A nanobody against the methyltransferase RsmD

The surface this nanobody covers runs from a patch of beta strands, across the end of a helix and along the loop that follows. It belongs to RsmD, a 16S rRNA (guanine(966)-N(2))-methyltransferase, here from a marine metagenome. Nothing was measured experimentally: all structures and effects on binding are computational predictions.

Target sequence: MGAIGQDLIGAHVLDLFAGSGALGLEALSRGASSVVFVERSRRALATLRANVQLLDAESRVTVIANDATSFAKSLTSGAYDLALADPPYGRGLASYLIEIFRKSEFASQLWVEHPRTDLMPEFPGLRQRKYGHTVISIVEANP

Starting nanobody: EVQLVESGGGLVQAGGSLRLSCVASGIISRRSQLAWYRQPPGNERDWVATINYTNSVDADSVKGRFTVSRDNAKNTLYLQMNSLEPEDTATYYCWDIRRAIWGQGTLVTVSS

The two are predicted to dock like this:
Amino acid sequence: MGAIGQDLIGAHVLDLFAGSGALGLEALSRGASSVVFVERSRRALATLRANVQLLDAESRVTVIANDATSFAKSLTSGAYDLALADPPYGRGLASYLIEIFRKSEFASQLWVEHPRTDLMPEFPGLRQRKYGHTVISIVEANP
Amino acid sequence: EVQLVESGGGLVQAGGSLRLSCVASGIISRRSQLAWYRQPPGNERDWVATINYTNSVDADSVKGRFTVSRDNAKNTLYLQMNSLEPEDTATYYCWDIRRAIWGQGTLVTVSS
């Protein structure tokens, strides 16, 4: 996912549905000061921890073995500067995460990757960037 | 380095109350979120409540019975637990969300 084209200098980043850690590790390369990764799969956690170690990123990374939507529900407003998510397709998780975010605004921005075929809520604060079959939905918290 | 130390656990009869404390070393910023989790015997850690500088949110299982609060001058997080039930028996942990740091835990046992 190369859609994040901005500097993240000093940002506290949350990577929900972390998988191998590609999104959060990219955020570190763009200047993020820390990344919290949330992933529930034992196989994915092993890969993620190995990638963090390979990149000598341990001091800026926290890995949480948990369900991503359960973790998001435990947050109140302003927990992070940026939340990133690339949920598994076909389960409605992208739209569900956006609804969680609309209620609590747990980050300054939420970026969710999903296929073009997902049914997404329509509201004025939802922005989208389209990249072939993939969409990035972007929601900002109110100041 | 931030450390979290919980206290206030113990044995209490059903229907009783306890107040847990979590003292944080170091400065807790306005952007910090602190949470209580609990781990019942033989089970995973479950979220209980989270508080930031201005707002809190509670798990449905404890709504109306538990109240989270903080004293920023003392770097202390509190959990007031009322109307305790045997199902509330667990080790209670304090959690700094941004730093992902756990305390050592304090055991609460609710007898019937």
């Amino acid at each position: 996912m190369g859609a994040i084209g901005q500097d993240l200098i000093g940002a506290h980043v949350l990577d929900l549905f972390a998988g191998s850690g590609a999104l959060g590790l990219e955020a570190l390369s763009r200047g993020a000061s820390s990344v919290v990764f949330v992933e529930r799969s034992r196989r994915a956690l092993a890969t993620l921890r190995a990638n963090v170690q390979l990149l000598d990123a341990e001091s800026r990374v926290t890995v949480i073995a948990n369900d991503a939507t359960s973790f998001a529900k435990s947050l109140t407003s302003g927990a992070y500067d940026l939340a990133l998510a690339d949920p598994p397709y076909g389960r409605g998780l992208a739209s569900y995460l956006i609804e969680i975010f609309r209620k609590s605004e747990f980050a300054s921005q939420l970026w969710v990757e999903h296929p073009r075929t997902d049914l997404m809520p329509e509201f004025p604060g939802l922005r989208q960037r389209k990249y072939g079959h993939t969409v990035i939905s972007i929601v900002e918290a109110n100041p | 380095e931030v450390q979290l130390v919980e206290s206030g656990g113990g044995l209490v009869q059903a229907g009783g109350s306890l107040r847990l404390s979590c003292v944080a070393s170091g400065i807790i910023s306005r952007r910090s979120q602190l949470a209580w989790y609990r781990q019942p015997p033989g089970n995973e850690r479950d979220w209980v409540a989270t508080i930031n500088y201005t707002n809190s949110v509670d798990a449905d299982s404890v709504k109306g019975r538990f109240t989270v609060s903080r004293d920023n001058a003392k770097n202390t997080l509190y959990l007031q637990m009322n109307s305790l039930e045997p199902e509330d028996t667990a080790t209670y942990y304090c959690w700094d969300i941004r730093r992902a740091i756990w305390g050592q835990g304090t055991l609460v046992t609710v007898s019937s």

Numbering is sequential along each chain and follows no antibody scheme. At the outset, the binder's CDR3 lies against the target's strand residues His12, Thr62 and Ile64 and reaches Tyr80 in the loop. CDR1 and CDR2 meet that loop around Thr76, and framework Trp47 rests on the target's helical Ser74. Each step mutates the current lead, initially this starting design, and is compared with it.

We begin with I97V in CDR3, whose predicted consequence is stronger binding. Ile97 packs against the target's Leu75 and Tyr80 and makes a backbone hydrogen bond to Tyr80. Valine, one carbon shorter, keeps only the Tyr80 packing, and the binder's Arg98 loses a hydrogen bond to the target's His12. These losses do not explain a gain, though the smaller side chain may fit more comfortably. This variant becomes the current lead.

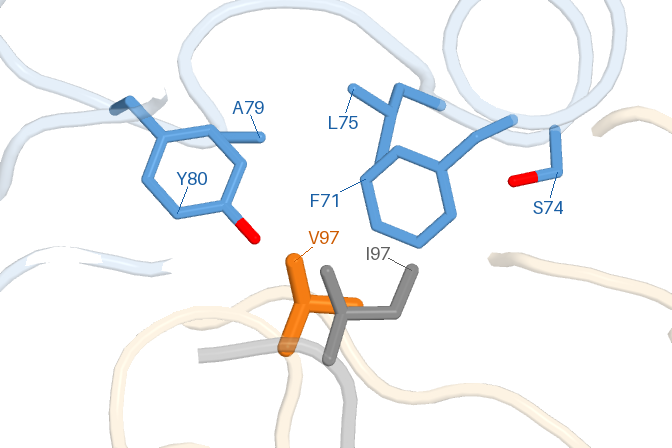
I97V near the target's Phe71, Leu75 and Tyr80, with the old side chain gray, the new one orange and target residues blue. The close-ups each come from a single predicted structure, whose polar contacts are dashed; the text counts only contacts that most of the models share.

The N55I variant, mutated in CDR2, is predicted to bind about as well as the current lead. Asparagine and isoleucine both merely graze the target's Thr76 and Ser77, so polarity seems to matter little at this rim position. Asn55 stays.

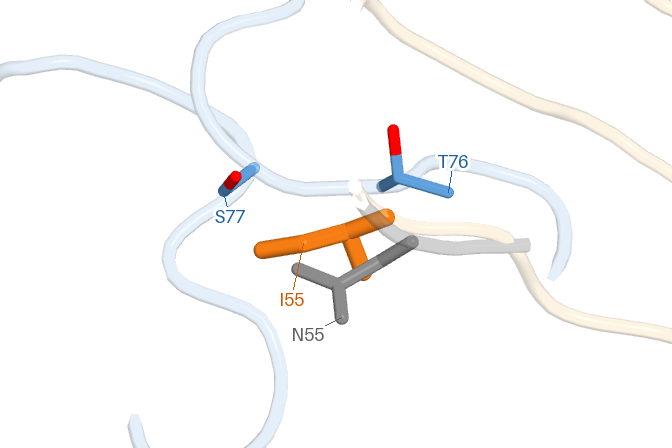
N55I beside the target's Thr76 and Ser77.

N52S, also in CDR2, makes no real difference to modelled binding. Asn52 hydrogen-bonds to the target's Thr76 and Ser77, whereas the shorter serine hardly reaches Thr76. Meanwhile the binder's Val97 gains a backbone hydrogen bond to the target's Tyr80. Either that compensates or the asparagine's bonds are worth little. The mutation is not kept.

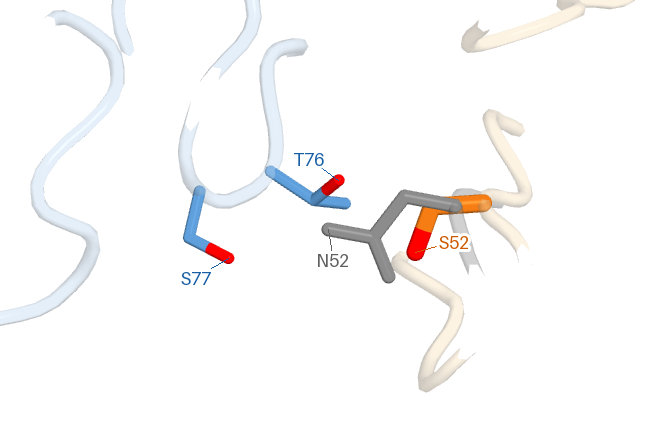
N52S beside the target's Thr76 and Ser77.

With A100Y in CDR3, the nanobody is expected to bind far worse. Ala100 packs against the target's strand residue Thr62, but the tyrosine variant cannot be placed reliably on the target. I suspect there is no room for a ring against the strand. The current lead stands.

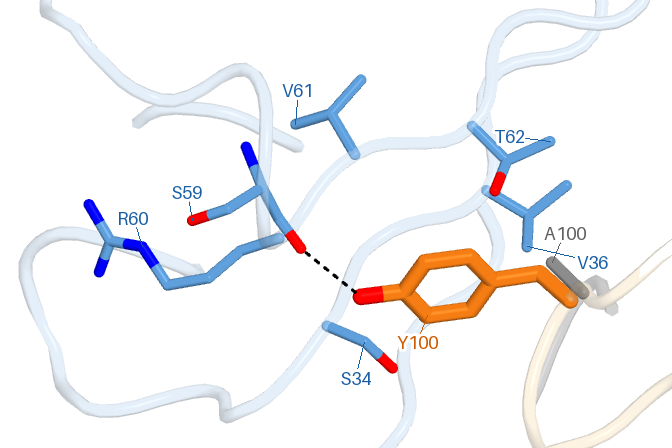
A100Y with the target's Ser34, Val36 and Thr62.

According to the model, T50D in CDR2 sharply decreases binding. Thr50 hydrogen-bonds to the backbone of the target's Ser74 and packs on Thr76, while the aspartate variant finds no convincing binding mode. Aspartate lacks both the hydroxyl donor and the methyl group, and may bury an unpaired charge. Thr50 is retained.

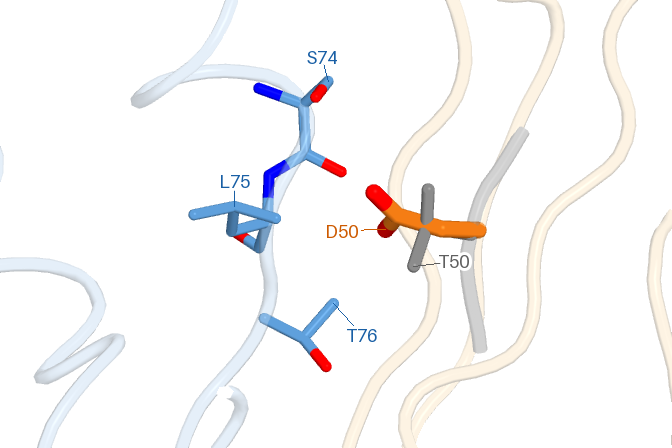
T50D, laid onto the earlier design's pose, with the target's Ser74, Leu75 and Thr76.

Next comes S56T+R98M+A100K, and the predicted consequence is much weaker binding. Beforehand, Ser56 in CDR2 just brushes the target's Thr76, while in CDR3 Arg98 packs on His12 and forms a salt bridge with Asp81, and Ala100 sits on Thr62. Afterwards there is no trustworthy complex to inspect. Methionine cannot form the salt bridge and lysine may crowd the strand, but their effects cannot be separated. All three mutations are dropped.

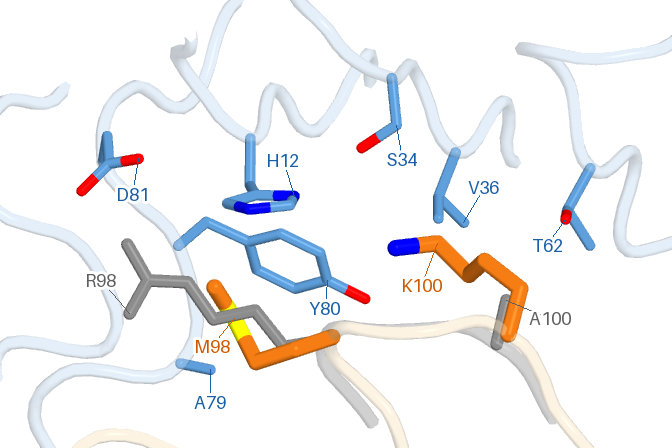
R98M and A100K, laid onto the earlier design's pose, with the target's His12, Thr62 and Asp81.

The N52D+V57K+A100G variant is a far stronger predicted binder than the current lead. In CDR2, Asp52 keeps the hydrogen bond to the target's Thr76 but gives up Ser77. Val57 only packed on Thr76, whereas Lys57 lies along Leu75 and Thr76 and hydrogen-bonds to the backbone of Lys73 and Leu75. That is sensible chemistry, since the end of a helix exposes carbonyls that welcome an ammonium group.

In CDR3, Gly100 trades alanine's packing for a backbone hydrogen bond to the target's Thr62. The binder's Trp95 also picks up the target's Val36, and Val97 gains its backbone bond to Tyr80. This step alone cannot apportion the credit, and all three mutations enter the current lead.

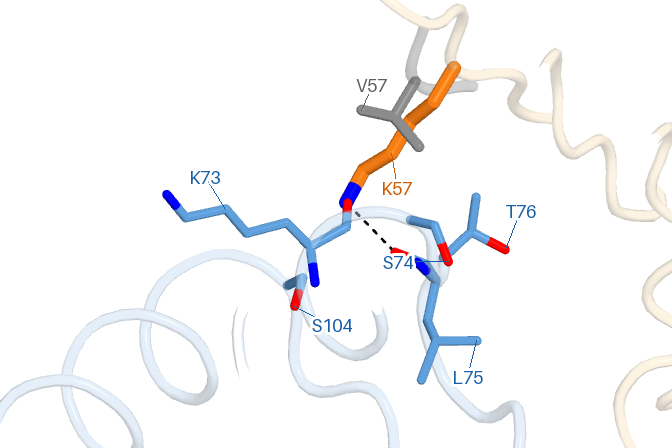
V57K with the target's Lys73, Ser74, Leu75 and Thr76.

R31K in CDR1 leaves the nanobody binding about equally well in the model. Arg31 forms a salt bridge with the target's Asp81, while lysine holds no lasting contact. The bridge appears dispensable, perhaps because the binder's Arg98 can pair with the same aspartate. Arg31 stays.

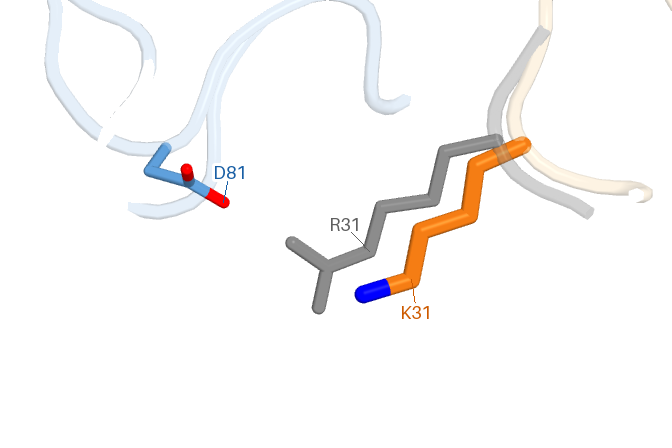
R31K near the target's Asp81.

The CDR2 reversion D52N is expected to bind worse. Both residues hydrogen-bond to the target's Thr76, so the contacts do not account for the difference. A carboxylate may accept that bond more strongly, which would fit the neutral serine having been no better than asparagine earlier. Asp52 is retained.

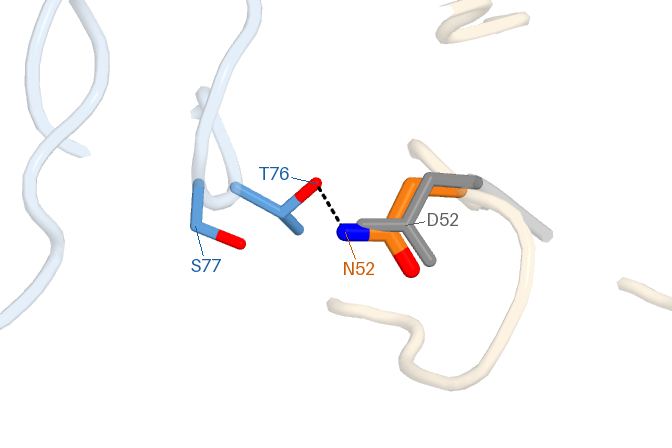
D52N beside the target's Thr76 and Ser77.

According to the model, G100A in CDR3 decreases binding. Alanine packs on the target's Thr62 again, at the expense of glycine's backbone hydrogen bond. The binder's Trp95 loses the target's Val36 and Phe71, and new contacts from binder Tyr37 to Ser74 and binder Thr50 to Thr76 do not make up the deficit. Even a methyl group seems to hold CDR3 off the strand, consistent with the poor showing of the tyrosine and lysine variants. Gly100 stays.

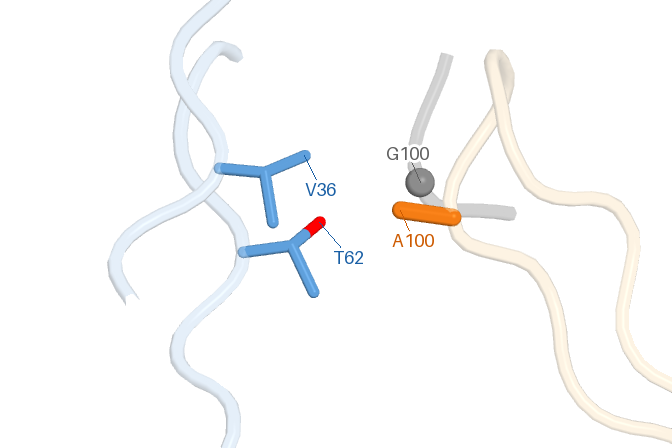
G100A with the target's Val36 and Thr62.

The predicted consequence of V97F in CDR3 is greatly weakened binding. Phenylalanine keeps the backbone bond to the target's Tyr80 but exchanges valine's packing there for Phe71, Ser74 and Leu75. Its neighbours pay: Trp95 loses the target's Phe71, and Arg98 loses a hydrogen bond to the Gly78 backbone. With valine also ahead of isoleucine, I infer a tight space where extra bulk displaces other contacts. Val97 is retained.

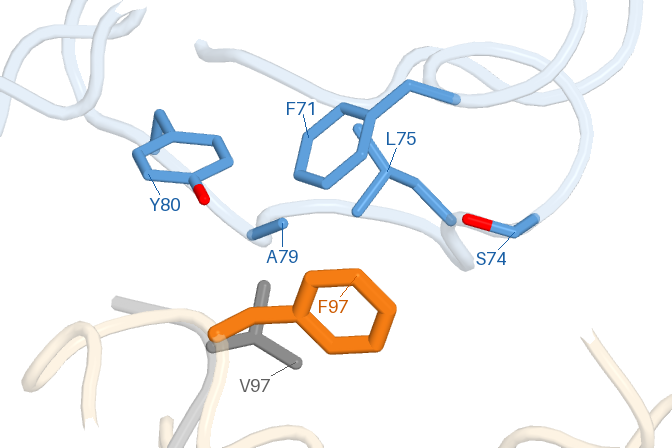
V97F among the target's Phe71, Ser74, Leu75 and Tyr80.

The D52N+K57L+R99F variant is a much weaker predicted binder than the current lead. Asn52 still bonds to the target's Thr76. Leu57 packs on Ser74 and Thr76 but cannot make lysine's hydrogen bonds to the target backbone. In CDR3, Phe99 packs on His12, where arginine only skimmed His12, Ser34 and Thr62. The drop exceeds that of D52N alone, implicating at least one of the other mutations without saying which. None is kept.

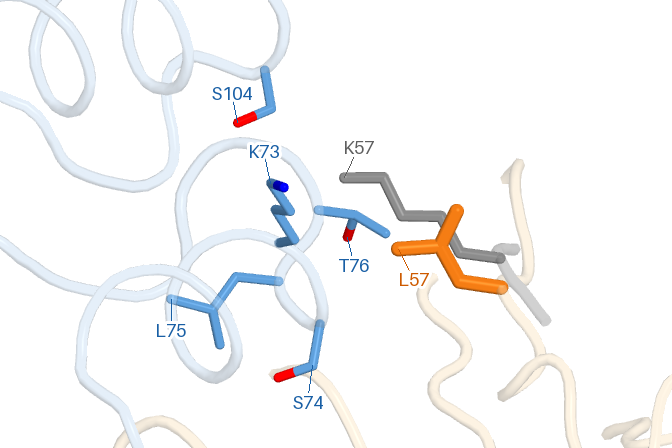
K57L with the target's Lys73, Ser74, Leu75 and Thr76.

R31K+N55T+G100A makes the nanobody bind worse in the model. Lys31 again loses the bridge to the target's Asp81, and Thr55, like asparagine, scarcely meets Thr76. Ala100 replaces the backbone bond to Thr62 with packing, while the binder's Trp95 and Lys57 lose the target's Val36 and Leu75, respectively. G100A was unfavorable by itself and could account for this result. The current lead is unchanged.

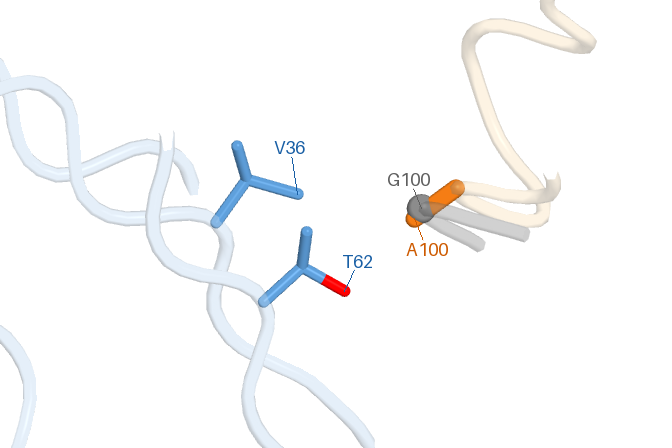
G100A with the target's Val36 and Thr62.

With R98Y in CDR3, binding is expected to be far worse. Arg98 packs on the target's His12 and Tyr80, hydrogen-bonds to the backbone of Gly78 and Ala79, and forms the salt bridge with Asp81. Tyrosine keeps the His12 packing, adds a backbone bond there and hydrogen-bonds to Asp81, but loses the charge pairing and the other loop contacts. The binder's Val97 also loses its backbone bond to Tyr80. A single hydroxyl seems a poor substitute for a guanidinium that donates in several directions, and Arg98 stays.

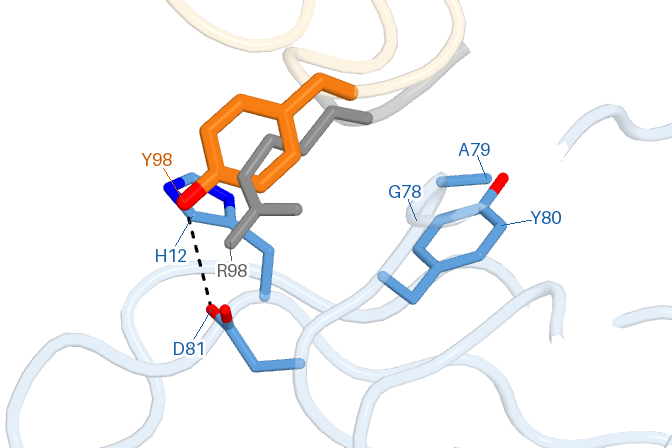
R98Y with the target's His12, Gly78, Ala79, Tyr80 and Asp81.

According to the model, Y53S in CDR2 increases binding. Neither tyrosine nor serine makes a persistent contact with the target, so the interface offers no explanation, and any effect on the shape of CDR2 is conjecture. The mutation is carried forward.

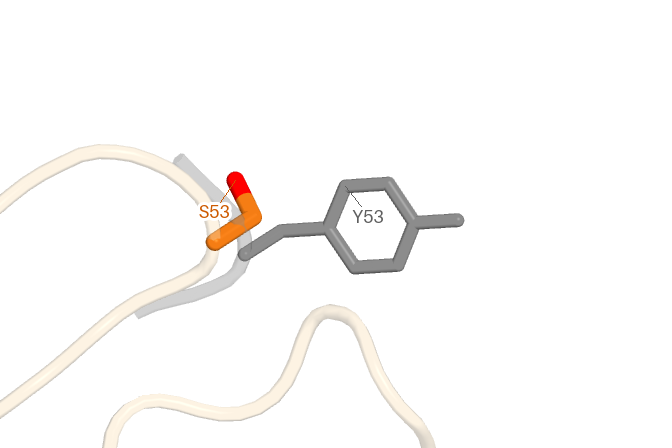
Y53S, with no target residue close enough to be drawn.

The best design overall therefore carries N52D+Y53S+V57K+I97V+A100G. Its interface is modelled with confidence, and it is predicted to bind far better than the starting nanobody.

Final nanobody: EVQLVESGGGLVQAGGSLRLSCVASGIISRRSQLAWYRQPPGNERDWVATIDSTNSKDADSVKGRFTVSRDNAKNTLYLQMNSLEPEDTATYYCWDVRRGIWGQGTLVTVSS

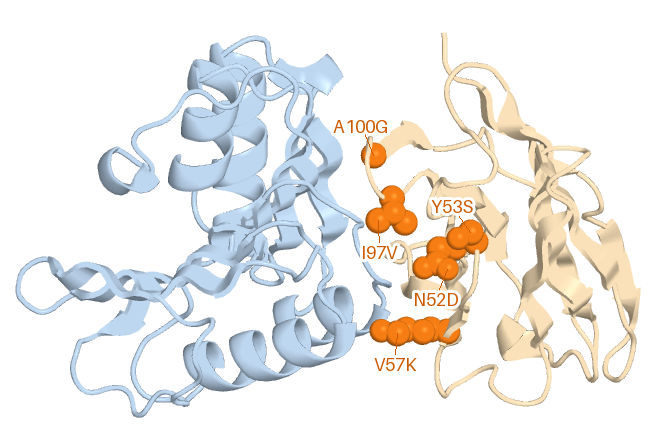
The final complex, with the target pale blue, the binder pale orange and side chains that differ from the start as orange spheres.

Along the target's helix end and loop, the predictions favor polar side chains that satisfy exposed backbone groups and Thr76. The binder supplies Thr50 for the Ser74 backbone, Asp52 for Thr76, and Lys57 for the Lys73 and Leu75 backbone, although the lysine was never tested alone. Arg98 ties the loop backbone to Asp81 and His12. Gln33 and Trp47 also contact this region, and Trp95 and Trp102 cover the target's strands around Ile64, but none of these was varied.

Where CDR3 lies closest, the predictions favor small residues: valine at binder position 97 against the target's Tyr80, and glycine at 100 against Thr62. Positions 31 and 55 tolerate the substitutions tried, and serine is preferred to tyrosine at 53 for reasons unknown. The things to avoid are bulk at 97 or 100, aspartate at 50, and giving up the charge at 52 or 98.